Mutating a nanobody against vinculin

The target was vinculin from Chloroflexota, possibly a single domain of it: MSRLIPAAERIVRARELIQKARDLPVPAGAGKYDLTYIAQVKDLLQQARDMVKFISYQPSASAEMKNEVKKIFAEADQANQEILH

The starting binder was this nanobody: DVQLVESGGGLVQPGGSLRLSCVASGFTFSSYDVGWVRQAPGKGLEWVSDIFKTGDTFYADSVKGRFAISRDNAKNTLYLQMNRLKPEDTAVYYCARHSKYSPGPDASSFDIAGQGTQVTVSS

The predicted pose of the binder on its target:
Amino acid sequence: MSRLIPAAERIVRARELIQKARDLPVPAGAGKYDLTYIAQVKDLLQQARDMVKFISYQPSASAEMKNEVKKIFAEADQANQEILH
Amino acid sequence: DVQLVESGGGLVQPGGSLRLSCVASGFTFSSYDVGWVRQAPGKGLEWVSDIFKTGDTFYADSVKGRFAISRDNAKNTLYLQMNRLKPEDTAVYYCARHSKYSPGPDASSFDIAGQGTQVTVSS
Repeated sequence: MSRLIPAAERIVRARELIQKARDLPVPAGAGKYDLTYIAQVKDLLQQARDMVKFISYQPSASAEMKNEVKKIFAEADQANQEILH
Repeated sequence: DVQLVESGGGLVQPGGSLRLSCVASGFTFSSYDVGWVRQAPGKGLEWVSDIFKTGDTFYADSVKGRFAISRDNAKNTLYLQMNRLKPEDTAVYYCARHSKYSPGPDASSFDIAGQGTQVTVSS
């Protein structure tokens, strides 16, 4: 599955994973400080990074596509900051 | 707390082989992508090879077909088999752990490296 998915679709899926992290319900009580919630957010963001990381290693990937990978890593970092800080 | 220790460097004639080892401690080795960078005298860092936590391997064009990267997660150890060595392979070789926050492949994508092991290829 992972290597048969086209790079453009992987980029879409990575952004969907980032949005899924943003859409996770914030728990009552401890809220964003809930340890299970924090772990779930970080796991989804790492799945997003993993979805696209190998694209940067492909000689056939365009410079534009490799730039999209860098943007996704930045978007995952920004989501982490906005959700958990 | 996080430590990477390289070994296996030395002096070898052109065409020779060396096997580098790198023992990791202080972190969950199996959860990180890891690799090798090198620094030739008077040069900047050059990315050599990476192996992902999935086992996928990648090489710089200058070493492809001659070098083989591998890992043994049970021993927390990364390896680099270097064959058909050339004088231009002369460098300090560093074992390095990828930042989870940088995509690579380049030397700036690593967040921790060891102290290095010298490889000298000379007749």

All structures and binding outcomes here were computed, and none was measured experimentally. Numbering runs sequentially along each chain, without an antibody scheme.

The site was mostly helical. Target Tyr57 lay among binder Trp47, Asp50, Phe52, Phe58 and Pro105, hydrogen bonding to binder Asp50 and His98. Binder Asp33 formed a salt bridge with target Lys53, while the nanobody's third variable loop, CDR3, reached from target Gln46 and Arg49 to a patch around Phe73.

The first candidate was F58Y/K100P/G104E. Binder Phe58 had packed against target Tyr57 and binder Lys100 against Gln46, while Gly104 grazed target Ser56 and Tyr57. The combination was expected to weaken binding greatly. No reliable pose emerged, so contacts could not explain the loss, and the starting design remained the current lead.

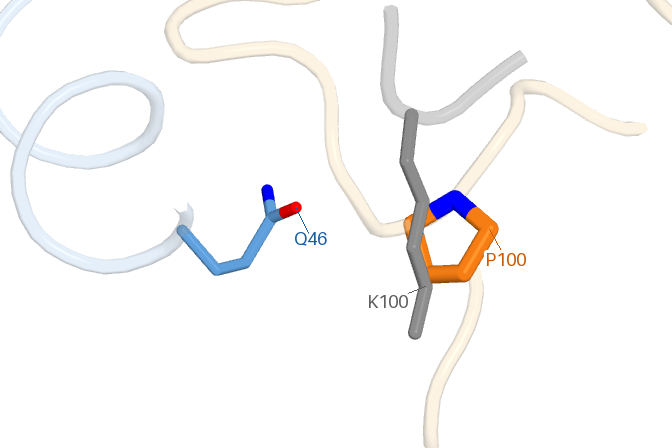
K100P near target Gln46, overlaid on the earlier pose, with the old side chain gray, the new one orange and target residues blue. These views use one predicted model apiece and draw its polar contacts as dashes; the description keeps to bonds found in a majority of the models.

F52H/F58R/S102R replaced both binder phenylalanines on target Tyr57, of which Phe52 also met target Lys53 and Phe54, and a serine that brushed target Lys53 and Phe73. Our model suggested that this severely hindered recognition. It found no dependable pose, perhaps because polar side chains replaced hydrophobic packing surfaces.

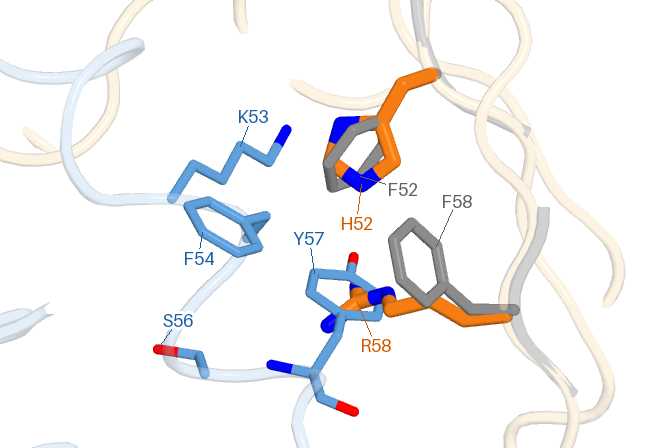
F52H/F58R on the earlier pose, with target Lys53, Phe54, Ser56 and Tyr57.

D33Y/K100S changed the binder aspartate paired with target Lys53 and the lysine resting on target Gln46. The model said this weakened the interface, and the starting design was kept. The pose was uncertain; losing the salt bridge was a plausible cause, though neither mutation was tested alone.

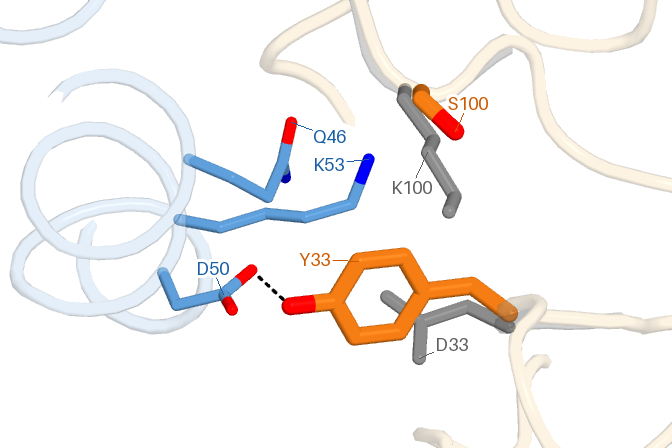
D33Y/K100S with target Gln46, Asp50 and Lys53.

K53N/K100R altered binder Lys53, which formed a salt bridge with target Asp50, and binder Lys100, against target Gln46. The pair was expected to improve binding and became the current lead. Binder Asn53 hydrogen bonded to target Lys53. Binder Arg100 packed against target Gln46, hydrogen bonded to it, and made a backbone hydrogen bond with target Arg49. These bonds apparently outweighed the lost salt bridge, the proximity of the two arginines, and binder Tyr101 leaving target Arg49.

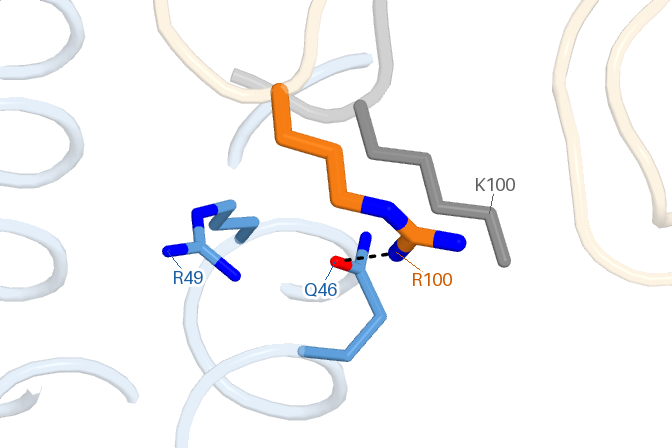
K100R with target Gln46 and Arg49.

N53H/S102D exchanged the new asparagine, bonded to target Lys53, and binder Ser102, which skimmed target Phe73. Our model suggested that recognition suffered badly, and the candidate was dropped. Without a trustworthy pose, the loss could not be assigned to either mutation.

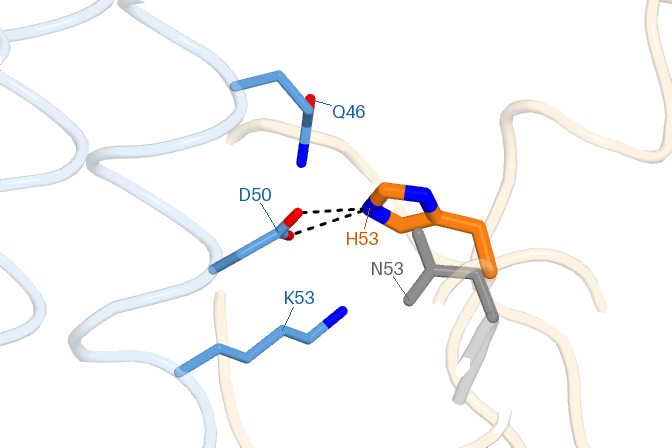
N53H with target Gln46, Asp50 and Lys53.

N53H/A107V again replaced the asparagine bonded to target Lys53, along with binder Ala107, which had no stable contact. The model said the interface weakened, so the current lead stood. Binder His53 hydrogen bonded to target Asp50 instead, and binder His98 lost its bond to target Tyr57. Val107 still made no lasting contact, leaving the histidine the likelier cause.

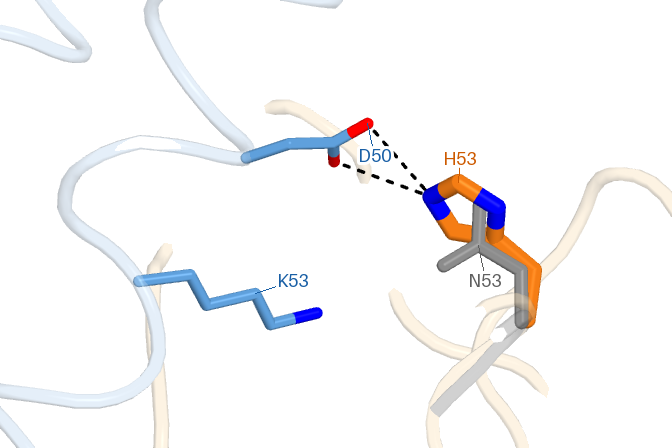
N53H with target Asp50 and Lys53.

R100P/G104D removed the binder arginine engaging target Gln46 and Arg49 and the glycine beside target Ser56 and Tyr57. It was expected to weaken binding sharply and gave no credible pose. Proline restricts the backbone and lacks an amide hydrogen, while glycine permits unusual turns, so either mutation could have distorted CDR3.

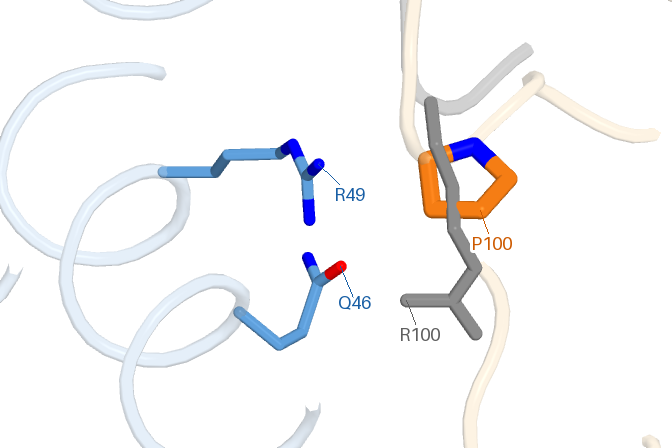
R100P on the earlier pose, with target Gln46 and Arg49.

R100N/S102D/G104L changed the same arginine and glycine, plus binder Ser102 at the edge of target Phe73. Our model suggested much poorer recognition and could not place the binder reliably. Asparagine may have been too short to replace arginine, or leucine too bulky for the glycine's space.

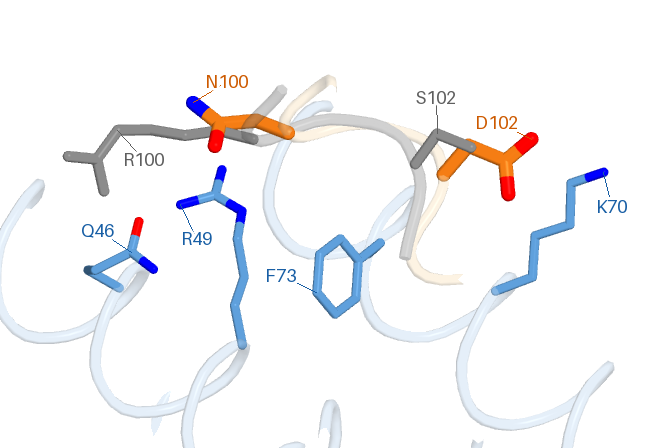
R100N/S102D with target Gln46, Arg49, Lys70 and Phe73.

Next came D56Y/P103A/G104D. Binder Asp56, initially paired with target Arg3, had no persistent contact in the current lead. Binder Pro103 packed against target Val69, Lys70 and Phe73, and Gly104 grazed target Ser56 and Tyr57. The model said the interface was far weaker, with no settled pose. Every candidate replacing Gly104 had fared badly, hinting that the loop needed glycine, although other mutations always came along.

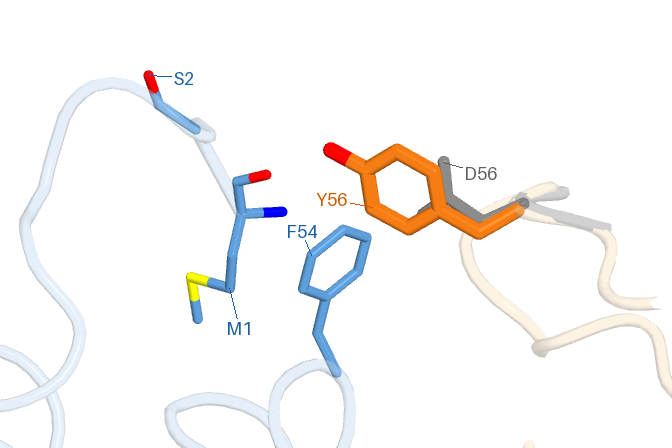
D56Y on the earlier pose, with target Met1, Ser2 and Phe54.

F52Y/P103V added a hydroxyl to the binder ring lying against target Lys53, Phe54 and Tyr57, and replaced the proline on the target's Phe73 patch. It was expected to weaken binding greatly and was discarded. The pose was unresolved, but the hydroxyl may have fitted poorly in a closely packed position.

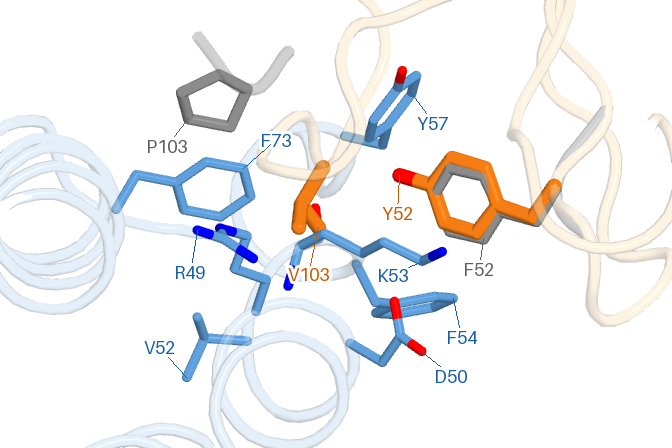
F52Y/P103V on the earlier pose, with target residues including Lys53, Phe54, Tyr57 and Phe73.

N53Q/H98L/Y101W changed the binder's hydrogen-bond partners for target Lys53 and Tyr57, and the tyrosine now resting on target Asp77. Our model suggested that recognition was essentially unaffected, and the current lead stayed. Binder Gln53 kept the bond to target Lys53, Leu98 only brushed target Tyr57, and Trp101 covered target Asp77 and Asn80. Either the His98 bond was dispensable or a gain elsewhere, perhaps from the larger ring, offset its loss.

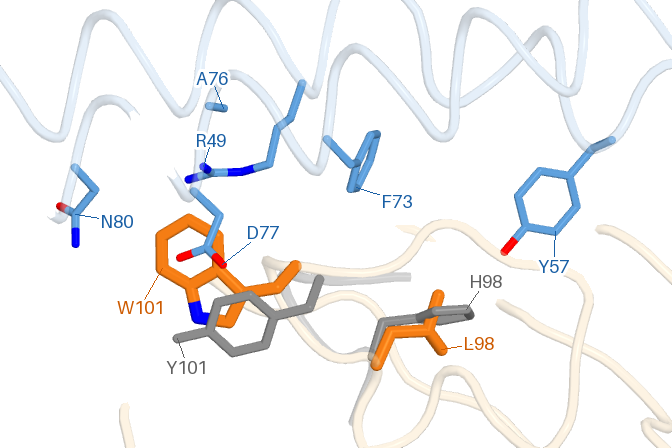
H98L/Y101W with target residues including Tyr57, Asp77 and Asn80.

D50W/P105V replaced binder Asp50 and Pro105, both packed against target Tyr57, with the aspartate also hydrogen bonding to it. The model said this weakened the interface severely. No convincing pose remained; tryptophan cannot accept a hydrogen bond as aspartate does, and may have crowded the tyrosine.

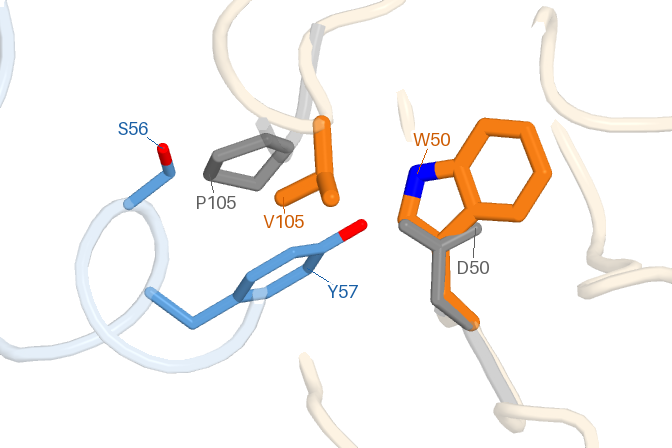
D50W/P105V on the earlier pose, with target Ser56 and Tyr57.

D50Y/P105R put tyrosine and arginine at those same binder positions around target Tyr57. Binding was expected to be much weaker, and the pose was again unreliable. Both results were consistent with a snug pocket that had little room for larger side chains.

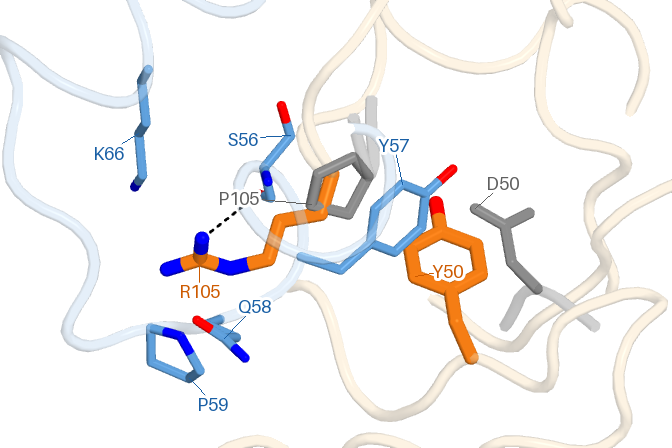
D50Y/P105R with target Ser56, Tyr57, Gln58, Pro59 and Lys66.

Y101R/P105D placed charges where binder Tyr101 met target Asp77 and binder Pro105 met target Tyr57. Our model suggested that this strongly hindered recognition, leaving no clear pose. All the Pro105 replacements had accompanied large losses, so its rigid ring may have shaped the loop, though none was tested alone.

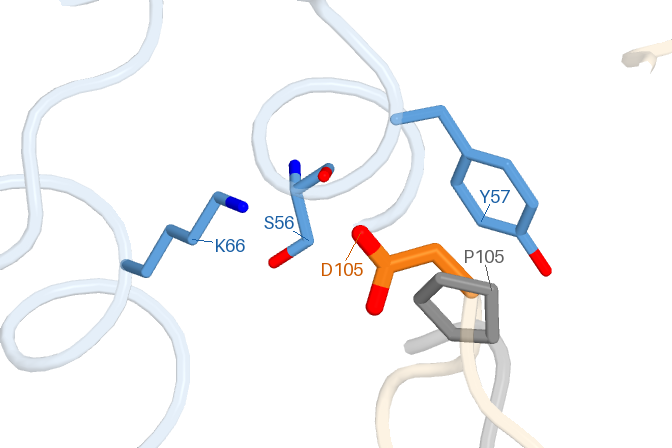
P105D with target Ser56, Tyr57 and Lys66.

F58Y/S102D/P103V changed binder Phe58, then against target Phe54 and Tyr57; Ser102, lightly touching target Phe73; and Pro103, on target Val69, Lys70 and Phe73. The model said this greatly strengthened the interface, and it became the current lead. Binder Tyr58 packed against target Tyr57, and Asp102 formed a salt bridge with target Lys70. Binder Val103 retained the proline's partners, added target Lys53 and Ser56, and made a backbone hydrogen bond with Lys70. Charge pairing and broader packing probably worked together. Each mutation had appeared in an earlier losing candidate, showing why a combination's result cannot be assigned to each member.

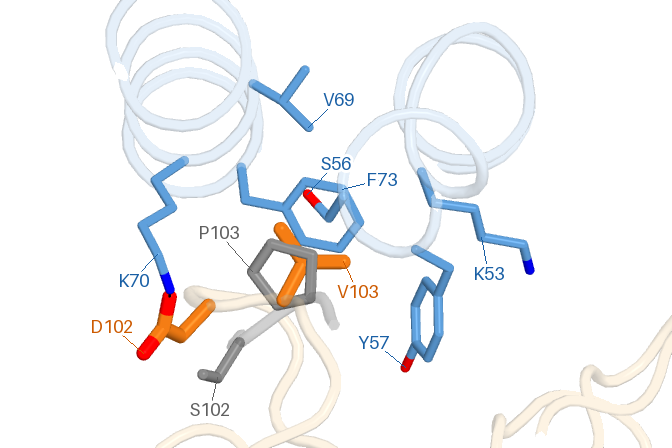
S102D/P103V with target Lys53, Ser56, Tyr57, Val69, Lys70 and Phe73.

N53K/V103A restored lysine where binder Asn53 bonded to target Lys53, and trimmed the valine spanning the target's Phe73 patch. It was expected to weaken binding greatly and was not kept. No reliable pose emerged. Alanine probably gave up packing and lysine may have been repelled by target Lys53, although the starting design had accommodated it.

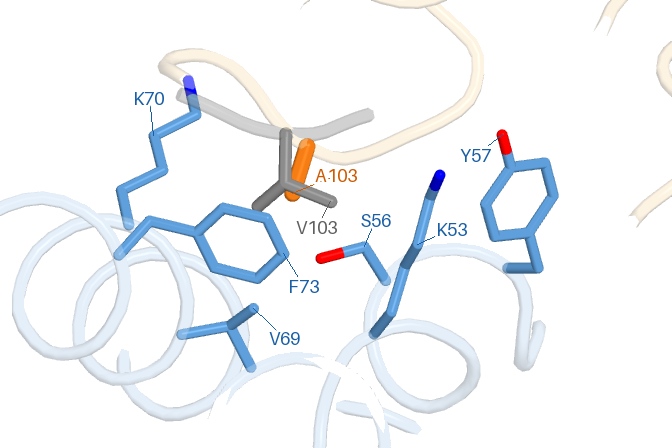
V103A with target Lys53, Ser56, Tyr57, Val69, Lys70 and Phe73.

The best design overall carried K53N/F58Y/K100R/S102D/P103V, had a confidently modelled interface, and was predicted to bind far better than the start: DVQLVESGGGLVQPGGSLRLSCVASGFTFSSYDVGWVRQAPGKGLEWVSDIFNTGDTYYADSVKGRFAISRDNAKNTLYLQMNRLKPEDTAVYYCARHSRYDVGPDASSFDIAGQGTQVTVSS

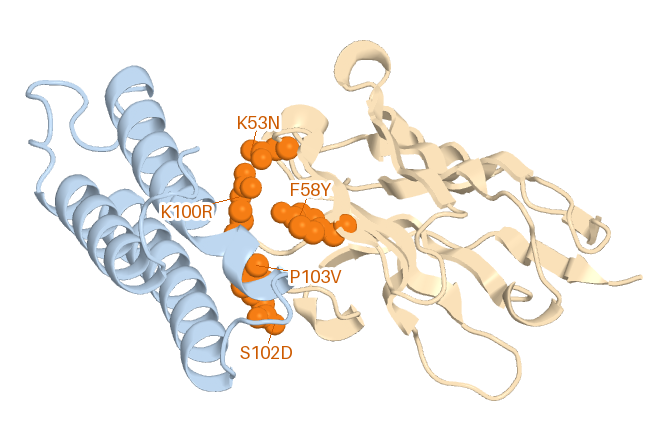
The final complex, with the target pale blue, the binder pale orange and side chains that differ from the start as orange spheres.

The predictions favored a binder that enclosed target Tyr57 with aromatic residues at 47, 52 and 58, a hydrogen-bonding Asp50 and a compact Pro105. Target Lys53 was best served by binder Asp33 and a neutral amide at 53. In CDR3, the preferred combination was Arg100 for target Gln46 and Arg49, an aromatic residue at 101 for target Asp77, Asp102 for target Lys70, and Val103 for the hydrophobic patch around target Val69 and Phe73. Binder His98 appeared more negotiable.

The predictions disfavored candidates that put bulk at binder position 50, altered Asp33 or Phe52, or placed histidine at 53, proline at 100 or alanine at 103, as well as those replacing Gly104 or Pro105. Because mutations always came in groups, each of these preferences remained an inference that depended on the surrounding residues.